Target, a flavodoxin-like domain-containing protein from Salinispira pacifica: MRTVRAGRSFRKPEASQEQEMKTIEIVYASKTGTSKDVARRIAENLNSALKPAEIQAESVELSGRNGDSTPWAVIAGGPINGMRLRQDIGNFIDGEQLFAVFSVSYLVKHARKMWQKSITRNVAEHASRAGAETYRVFGGRAESAMPGFARFLFGLPADMPMETLDMSEVDEWSGELAEKLRSRI

Starting binder, a nanobody: EVQLVESGGGLVQPGGSLRLSCAASGRTISDYIFGWFRQAPGKGRELVASIGFDDSDTYYPDSVEGRFTISRDNAKRMVYLQMNSLRAEDTAVYYCAAIPRDFFEEGSLYWGQGTQVTVSS

Folding the sequences together gives this model.
């Protein structure tokens, strides 16, 4: 009976490959699924980019998060409501030490600069309080067409699409996250 | 919901000043973004000022920049428009409007009934 793999008897210098699996949690809050989709995409990209380092990423909804988890790194994000991160995910971020913060916002790509700056400042402040190395504000999705008077208040173009989220930006940011995470190993 | 009532309009000479008030009722206003719009006879409504959730987030079109100032007092549930160096073309009905924090989910925009401003020699 073979009880010991011969490869181990060959003294693999990477016996350190028995080191503990590192986990990354991407914690999200979502109502319409946009933040969920972003969190899932980040996890997929990190899993692909960090596979050789035995790092596993998992997207986790805030409301169902296991309080006993001990992840190696935490990324968190959610939607913008009224120029601010939604309160539940914002409170979580403020109470944690995080690696990175993200948000999704239908307005951030096309609204008047004052609104864009208000959104970005809010996310940056949350990220700073959490000690995050980086943050990003992505586009988002609207569920219904913008009424004409509200469009004027925000300074939105008449032909604004219902979705301003660009997943290629999420992929680009995921690459940046992977690079930073590798440097922490 | 929020109800909005404007006041402070009136007749003023060119170069004069007026301060418009928008009293909000029904709810705390800290969760609302506000704007002032105006409508002159025969024209559509135009935005003349907006303010975010705090006083630092303001916008003015070129036609009123430097002359009009929007402000808010959340404790008193008031929004103000200070109008200085008034001109005849500022003659209009002025409306206060509010958008709740969750506007993109709920879709509500609230208007007051308007207050008349007349700038005349």
């Amino acid at each position: 009976m073979r009880t010991v793999r011969a490869g181990r008897s060959f003294r693999k210098p990477e016996a350190s490959q028995e080191q503990e699996m590192k986990t990354i949690e991407i914690v999200y809050a979502s109502k319409t699924g946009t933040s969920k989709d972003v969190a899932r995409r980040i996890a997929e990209n990190l899993n692909s980019a960090l596979k050789p380092a035995e790092i596993q990423a998992e997207s986790v909804e805030l409301s169902g998060r296991n309080g006993d988890s001990t992840p190696w790194a935490v990324i968190a994000g959610g939607p913008i409501n009224g120029m601010r991160l939604r309160q539940d995910i914002g409170n979580f971020i403020d109470g944690e030490q995080l690696f990175a913060v993200f948000s999704v916002s239908y307005l951030v790509k096309h609204a008047r600069k004052m609104w864009q700056k208000s959104i970005t400042r809010n996310v940056a402040e949350h990220a700073s309080r959490a000690g995050a190395e980086t943050y990003r504000v992505f586009g988002g999705r609207a569920e219904s067409a913008m009424p004409g008077f509200a469009r004027f208040l925000f300074g939105l173009p008449a032909d604004m699409p219902m979705e301003t989220l660009d997943m290629s930006e999420v992929d680009e940011w995921s690459g940046e996250l992977a690079e930073k995470l590798r440097s922490r190993i | 919901e929020v109800q909005l009532v404007e006041s402070g309009g009136g007749l003023v000479q060119p170069g004069g000043s007026l301060r418009l008030s928008c009293a909000a009722s029904g709810r705390t206003i800290s969760d609302y973004i506000f704007g002032w719009f105006r409508q002159a006879p025969g024209k559509g409504r135009e935005l003349v000022a907006s303010i975010g959730f705090d006083d630092s987030d303001t916008y003015y079109p070129d036609s009123v920049e430097g002359r009009f100032t929007i402000s808010r007092d959340n404790a008193k549930r008031m929004v103000y428009l200070q109008m200085n160096s008034l001109r005849a073309e500022d003659t209009a009905v002025y409306y206060c409007a509010a958008i709740p924090r969750d506007f993109f989910e709920e879709g509500s925009l609230y208007w007051g009934q308007g207050t008349q401003v007349t700038v005349s020699s």

The target site combines a hydrophobic patch (W115, M146, F149, L153, F154), a loop running from N81 to R86, and a helix carrying S118 and R121. Numbering is sequential along each chain and follows no antibody scheme. All structures and outcomes are computed by a predictive model, not measured.

Each mutant edits the running best, initially the starting binder. Edited residues belong to the binder, and the residues they touch to the target.

## Mutant 1

What follows from I to V at position 33 and R to D at position 101? I33 touches W115, L153 and F154; R101 touches N81 and G82.

Prediction: The modelled interface is about unchanged, and the running best stays. V33 keeps the same partners, while D101 hydrogen-bonds to the backbone of G82 and M83, perhaps compensating for arginine's contacts.

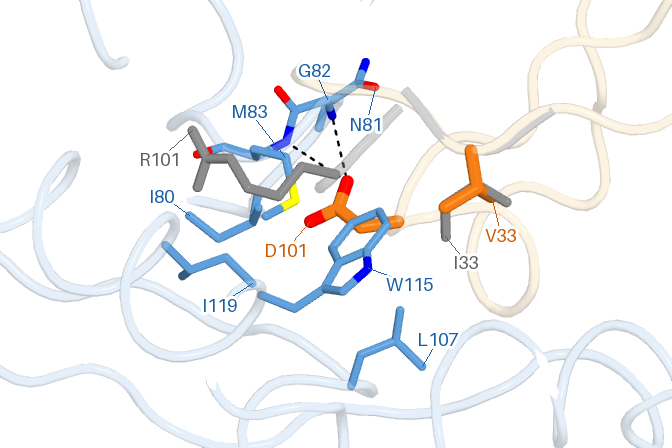
Edits at positions 33 and 101, old side chains gray and new orange, with target residues including G82, M83 and W115 in blue. These views use one predicted model apiece and draw its polar contacts as dashes; only those that persist from model to model count as bonds in the text.

## Mutant 2

What about F to L at position 53 and L to F at position 109? F53, in CDR2, rests on G82 and M83; L109, in CDR3, on F149.

Prediction: The modelled interface improves, and both edits carry forward. L53 meets G82 and R84, while F109 covers P147 as well as F149. The ring may suit that hydrophobic surface, though neither edit is tested alone.

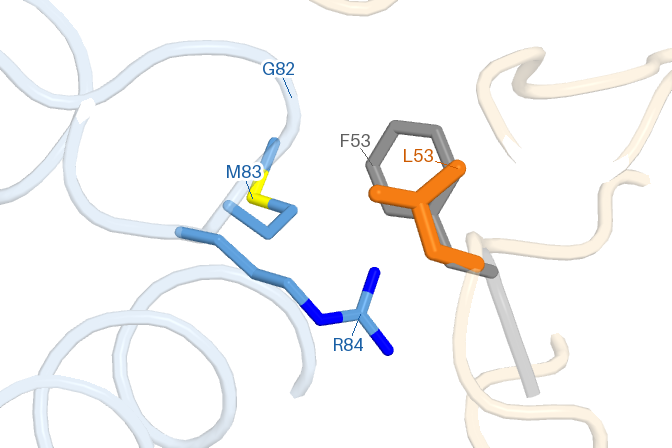
F to L at position 53, beside target G82, M83 and R84.

## Mutant 3

How do L to V at position 53 and D to A at position 54 fare? L53 touches G82 and R84; D54 forms a salt bridge with R121.

Prediction: A large predicted loss, with no reliable placement of the binder. Removing the charge opposite R121 may contribute.

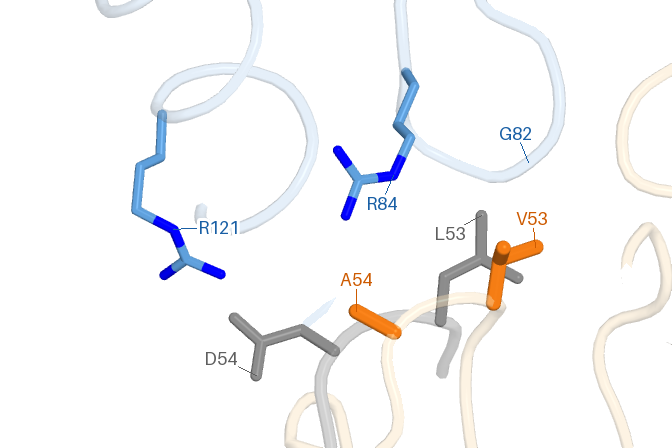
Edits at positions 53 and 54, with target G82, R84 and R121.

## Mutant 4

What comes of D to S at position 54 and E to D at position 105? D54 pairs with R121; E105 touches K31 and pairs with R86.

Prediction: Predicted affinity is far lower, and the pose is uncertain. Serine lacks charge and aspartate has less reach, so both salt bridges may suffer.

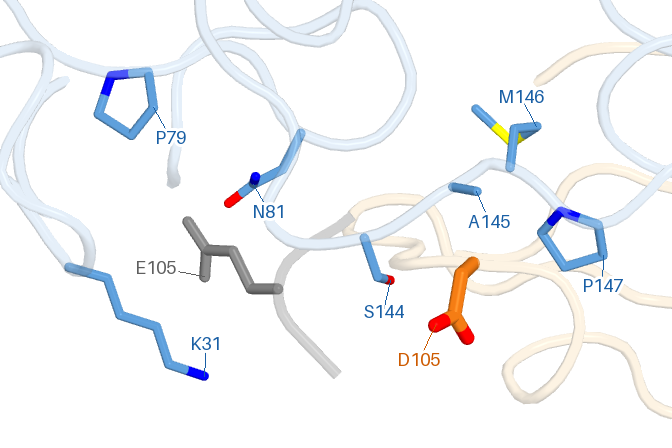
E to D at position 105, overlaid on the earlier pose near target K31 and N81.

## Mutant 5

What if I to P at position 33 accompanies E to D at position 105? I33, in CDR1, touches M83, W115 and F154; E105 pairs with R86.

Prediction: This mutant is predicted to bind far worse. No dependable pose explains why, but proline could distort the backbone beside the hydrophobic patch.

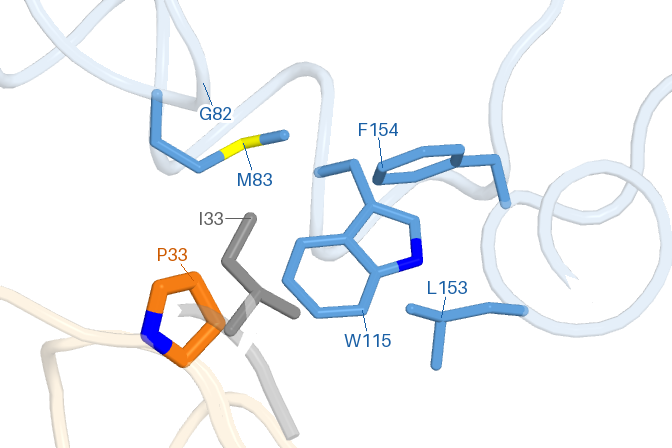
I to P at position 33, with target M83, W115 and F154.

## Mutant 6

What does R to A at position 101 do? This CDR3 arginine hydrogen-bonds to the backbone of N81 and L85, and its own backbone bonds to G82.

Prediction: A large predicted gain makes this the running best. The A101 backbone bonds to M83, and binder D31 gains a salt bridge with R84. A small, neutral side chain probably lets CDR3 settle against this positively charged loop.

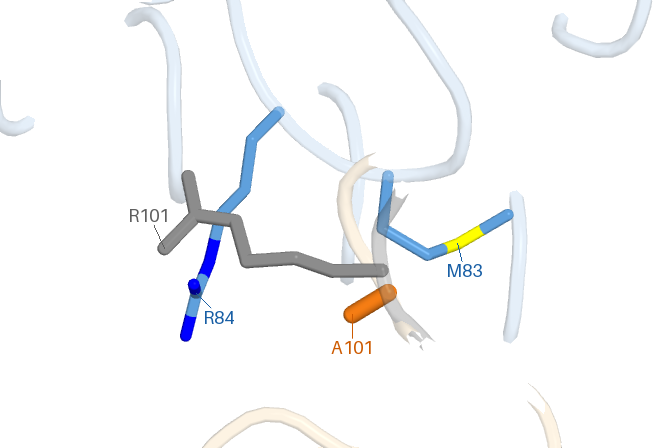
R to A at position 101, with the old binder overlaid, near target M83 and R84.

## Mutant 7

What about T to S at position 28 and G to P at position 107? These CDR1 and CDR3 residues have no consistent target contact.

Prediction: Predicted affinity is higher, and both edits are kept. Neither new residue makes steady contact, but binder D102 now pairs with R84, and binder D57 bonds to S118. Proline might stiffen CDR3, though the contacts do not establish a cause.

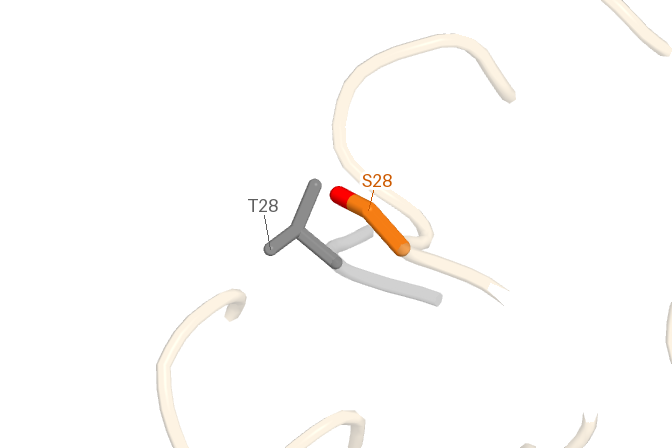
T to S at position 28, with no target residue close enough to draw.

## Mutant 8

How do D to N at position 31 and A to G at position 101 fare? D31 pairs with R84; A101 touches R84 and bonds to M83.

Prediction: The modelled interface deteriorates. N31 only grazes R84, G101 bonds to G82 instead, and binder D102 loses its salt bridge. Lost charge or added flexibility could be responsible.

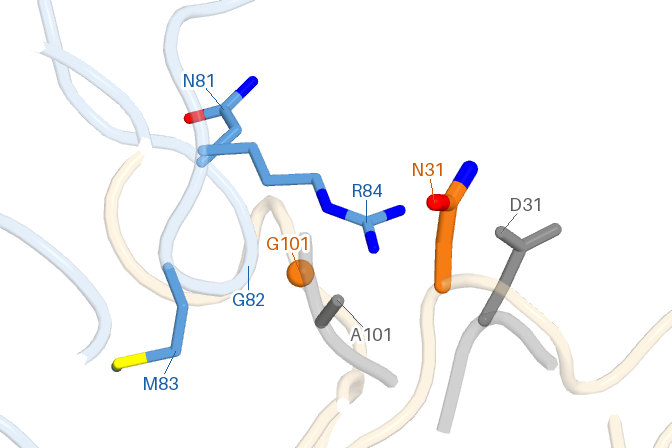
Edits at positions 31 and 101, beside target N81 to R84.

## Mutant 9

What follows from D to Y at position 57 and T to E at position 58? In CDR2, D57 bonds to S118 and pairs with R121; T58 brushes M114.

Prediction: Predicted binding is far worse, with no trustworthy pose. A bulky, neutral ring may be a poor substitute for aspartate beside R121.

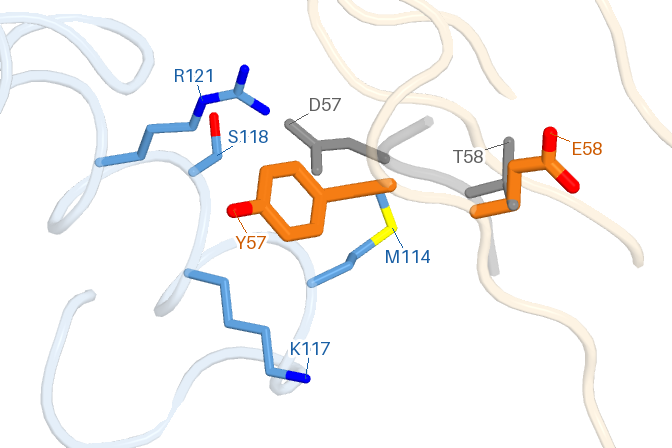
Edits at positions 57 and 58, with target M114, S118 and R121.

## Mutant 10

What does A to E at position 101 do alone? A101 lies against R84 and bonds to M83.

Prediction: Predicted affinity is lower. The backbone bond moves to G82, binder D102 loses its bridge to R84, and binder F103 its bond to N81. Despite its complementary charge, the longer side chain seems to shift the loop.

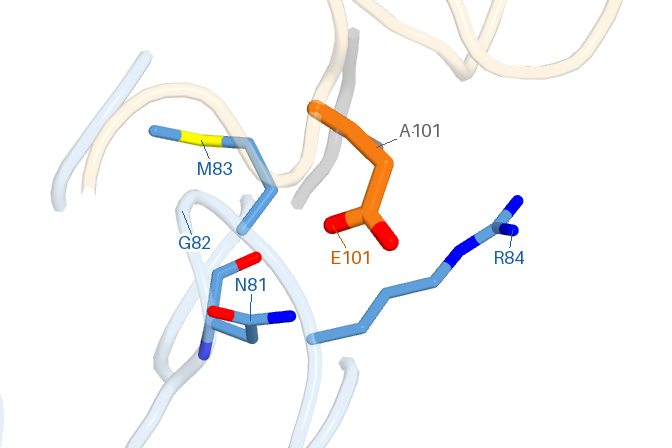
A to E at position 101, beside target N81 to R84.

## Mutant 11

What about D to T at position 57 and Y to H at position 59? D57 engages S118 and R121; Y59 bonds to R112 and touches M114.

Prediction: The result is a predicted loss. H59 keeps tyrosine's partners, whereas T57 touches only M114, suggesting that aspartate's polar contacts are missed.

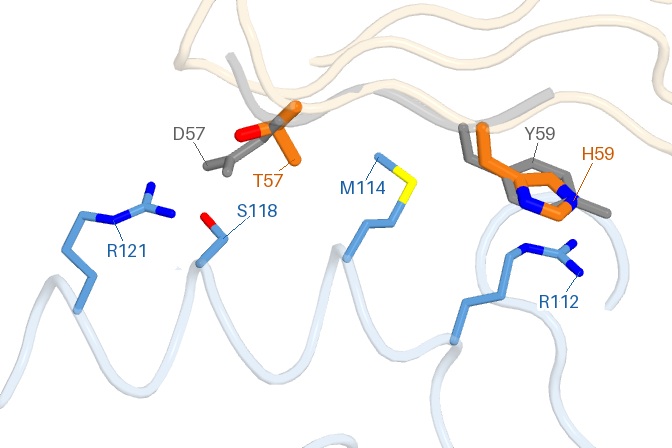
Edits at positions 57 and 59, with target R112, M114, S118 and R121.

## Mutant 12

How do A to D at position 101 and E to Y at position 105 fare? A101 contacts M83 and R84; E105 now hydrogen-bonds to N81.

Prediction: The mutant is predicted to bind worse. D101 gains a salt bridge with R84 as binder D102 loses its own, and Y105 touches K31 in place of N81. The new bridge may merely replace the old.

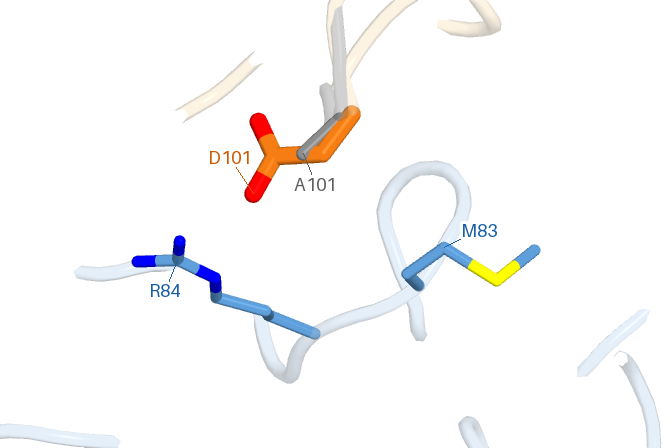
A to D at position 101, beside target M83 and R84.

## Mutant 13

What happens with L to F at position 53 and F to L at position 109, the starting residues? L53 skims M83 and R84; F109 covers P147 and F149.

Prediction: The modelled interface deteriorates sharply, leaving the pose unresolved. The starting binder accommodates both residues, so their effect probably depends on the intervening edits.

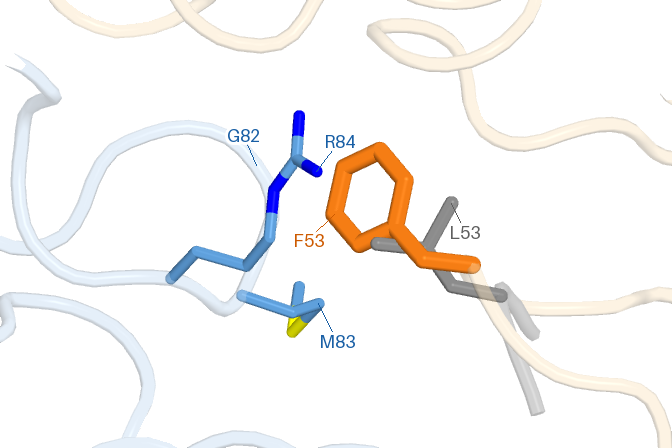
L to F at position 53, with target G82, M83 and R84.

## Mutant 14

What comes of D to E at position 31 and D to W at position 102? Both aspartates pair with R84, and D102 also touches N81.

Prediction: Predicted affinity is lower. E31 keeps its bridge; W102 lies on N81 and R84 but offers no charge, which may explain the loss.

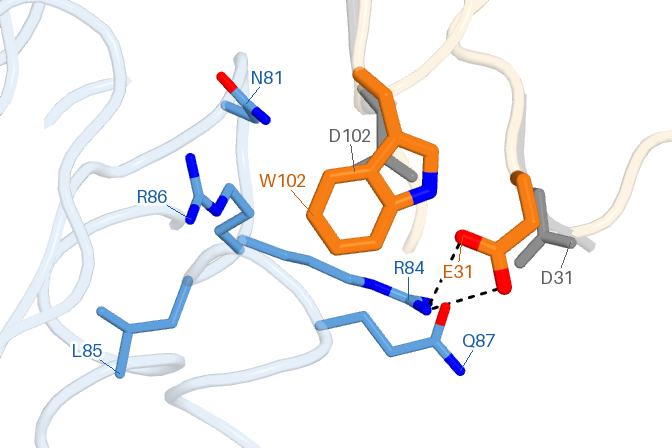
Edits at positions 31 and 102, near target N81 and R84.

## Mutant 15

What about F to M at position 103 and E to R at position 105? F103 touches M146, and both residues hydrogen-bond to N81.

Prediction: A large predicted loss follows. M103 shifts to G82 and F154, and R105 finds no lasting partner. Both bonds to N81 disappear, and target K31 and R86 may repel the arginine.

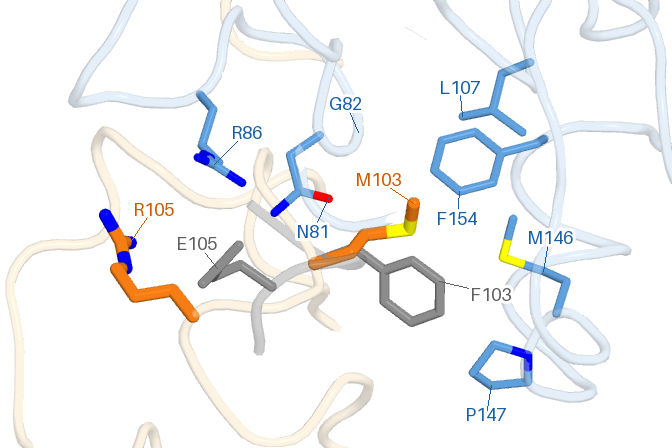
Edits at positions 103 and 105, with target N81, R86, M146 and F154.

## Mutant 16

How do D to M at position 31 and D to N at position 102 fare? Each aspartate forms a salt bridge with R84.

Prediction: Predicted affinity is far lower. M31 has no stable contact, N102 only brushes N81 and G82, and binder A101 loses its bond to M83. Neutralizing both acids probably loosens the hold on this loop.

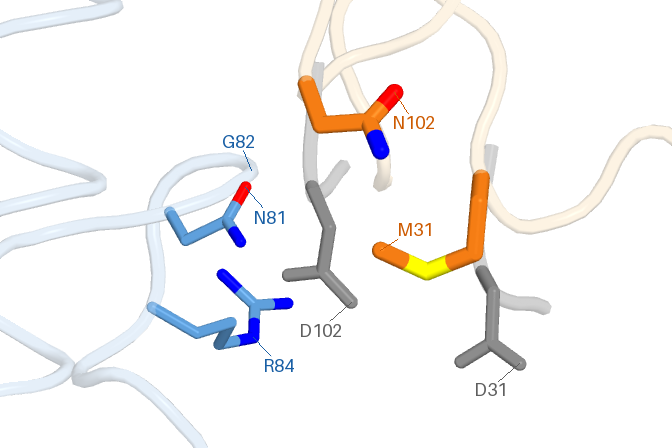
Edits at positions 31 and 102, with target N81, G82 and R84.

## Mutant 17

What follows from D to Y at position 54 and D to F at position 57? Both aspartates contact R121, and D57 also bonds to S118.

Prediction: The mutant is predicted to bind far worse and cannot be placed with confidence. The rings plausibly crowd the helix while depriving R121 of acidic partners.

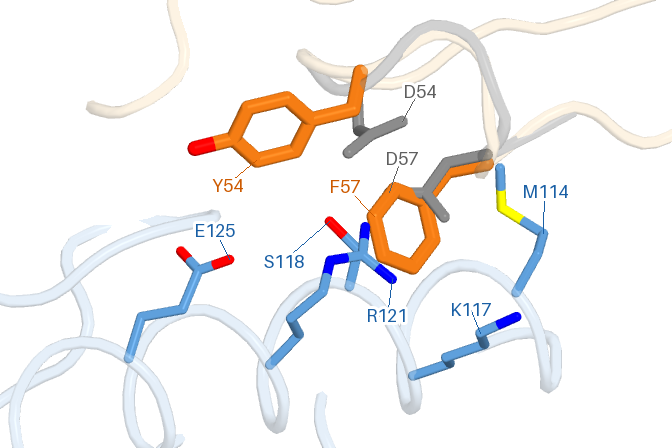
Edits at positions 54 and 57, overlaid on the earlier pose near target S118 and R121.

## Mutant 18

What about L to R at position 53 and A to E at position 101? Both old residues contact M83 and R84, L53 only lightly.

Prediction: The modelled interface deteriorates greatly. R53 puts positive charge beside R84, and the E101 backbone again bonds to G82. Repulsion probably adds to the cost of glutamate alone.

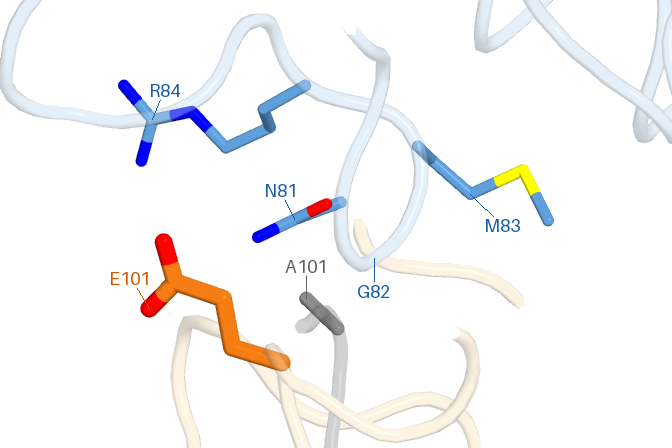
A to E at position 101, with target N81 to R84.

## What the predictions favor

The overall best is mutant 7: EVQLVESGGGLVQPGGSLRLSCAASGRSISDYIFGWFRQAPGKGRELVASIGLDDSDTYYPDSVEGRFTISRDNAKRMVYLQMNSLRAEDTAVYYCAAIPADFFEEPSFYWGQGTQVTVSS

It carries S28, L53, A101, P107 and F109, has a confidently modelled interface, and is predicted to bind far better than the start.

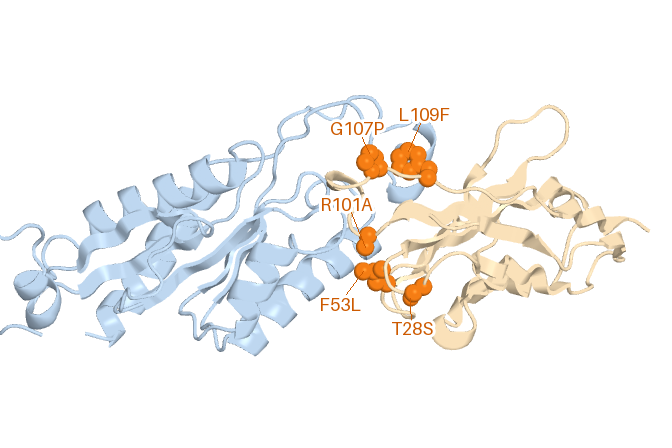
The final complex, target pale blue and binder pale orange, with changed side chains as orange spheres.

The predictions favor hydrophobic side chains over the target's nonpolar patch: binder I33, I99, F103, F104 and F109, supported by framework F37, L47 and W111. They favor acids facing the target's arginines, with binder D31 and D102 at R84, and D54 and D57 at R121. Binder Y59 and E105 add hydrogen bonds to R112 and N81 respectively.

Alanine at binder position 101, its backbone bonded to target M83, is the only predicted gain traced to a single edit. Binder L53 with F109, and S28 with P107, are supported as pairs. The predictions argue against long charged side chains at position 101, positive charge facing the target's basic loop, and neutral replacements for the acids at its arginines.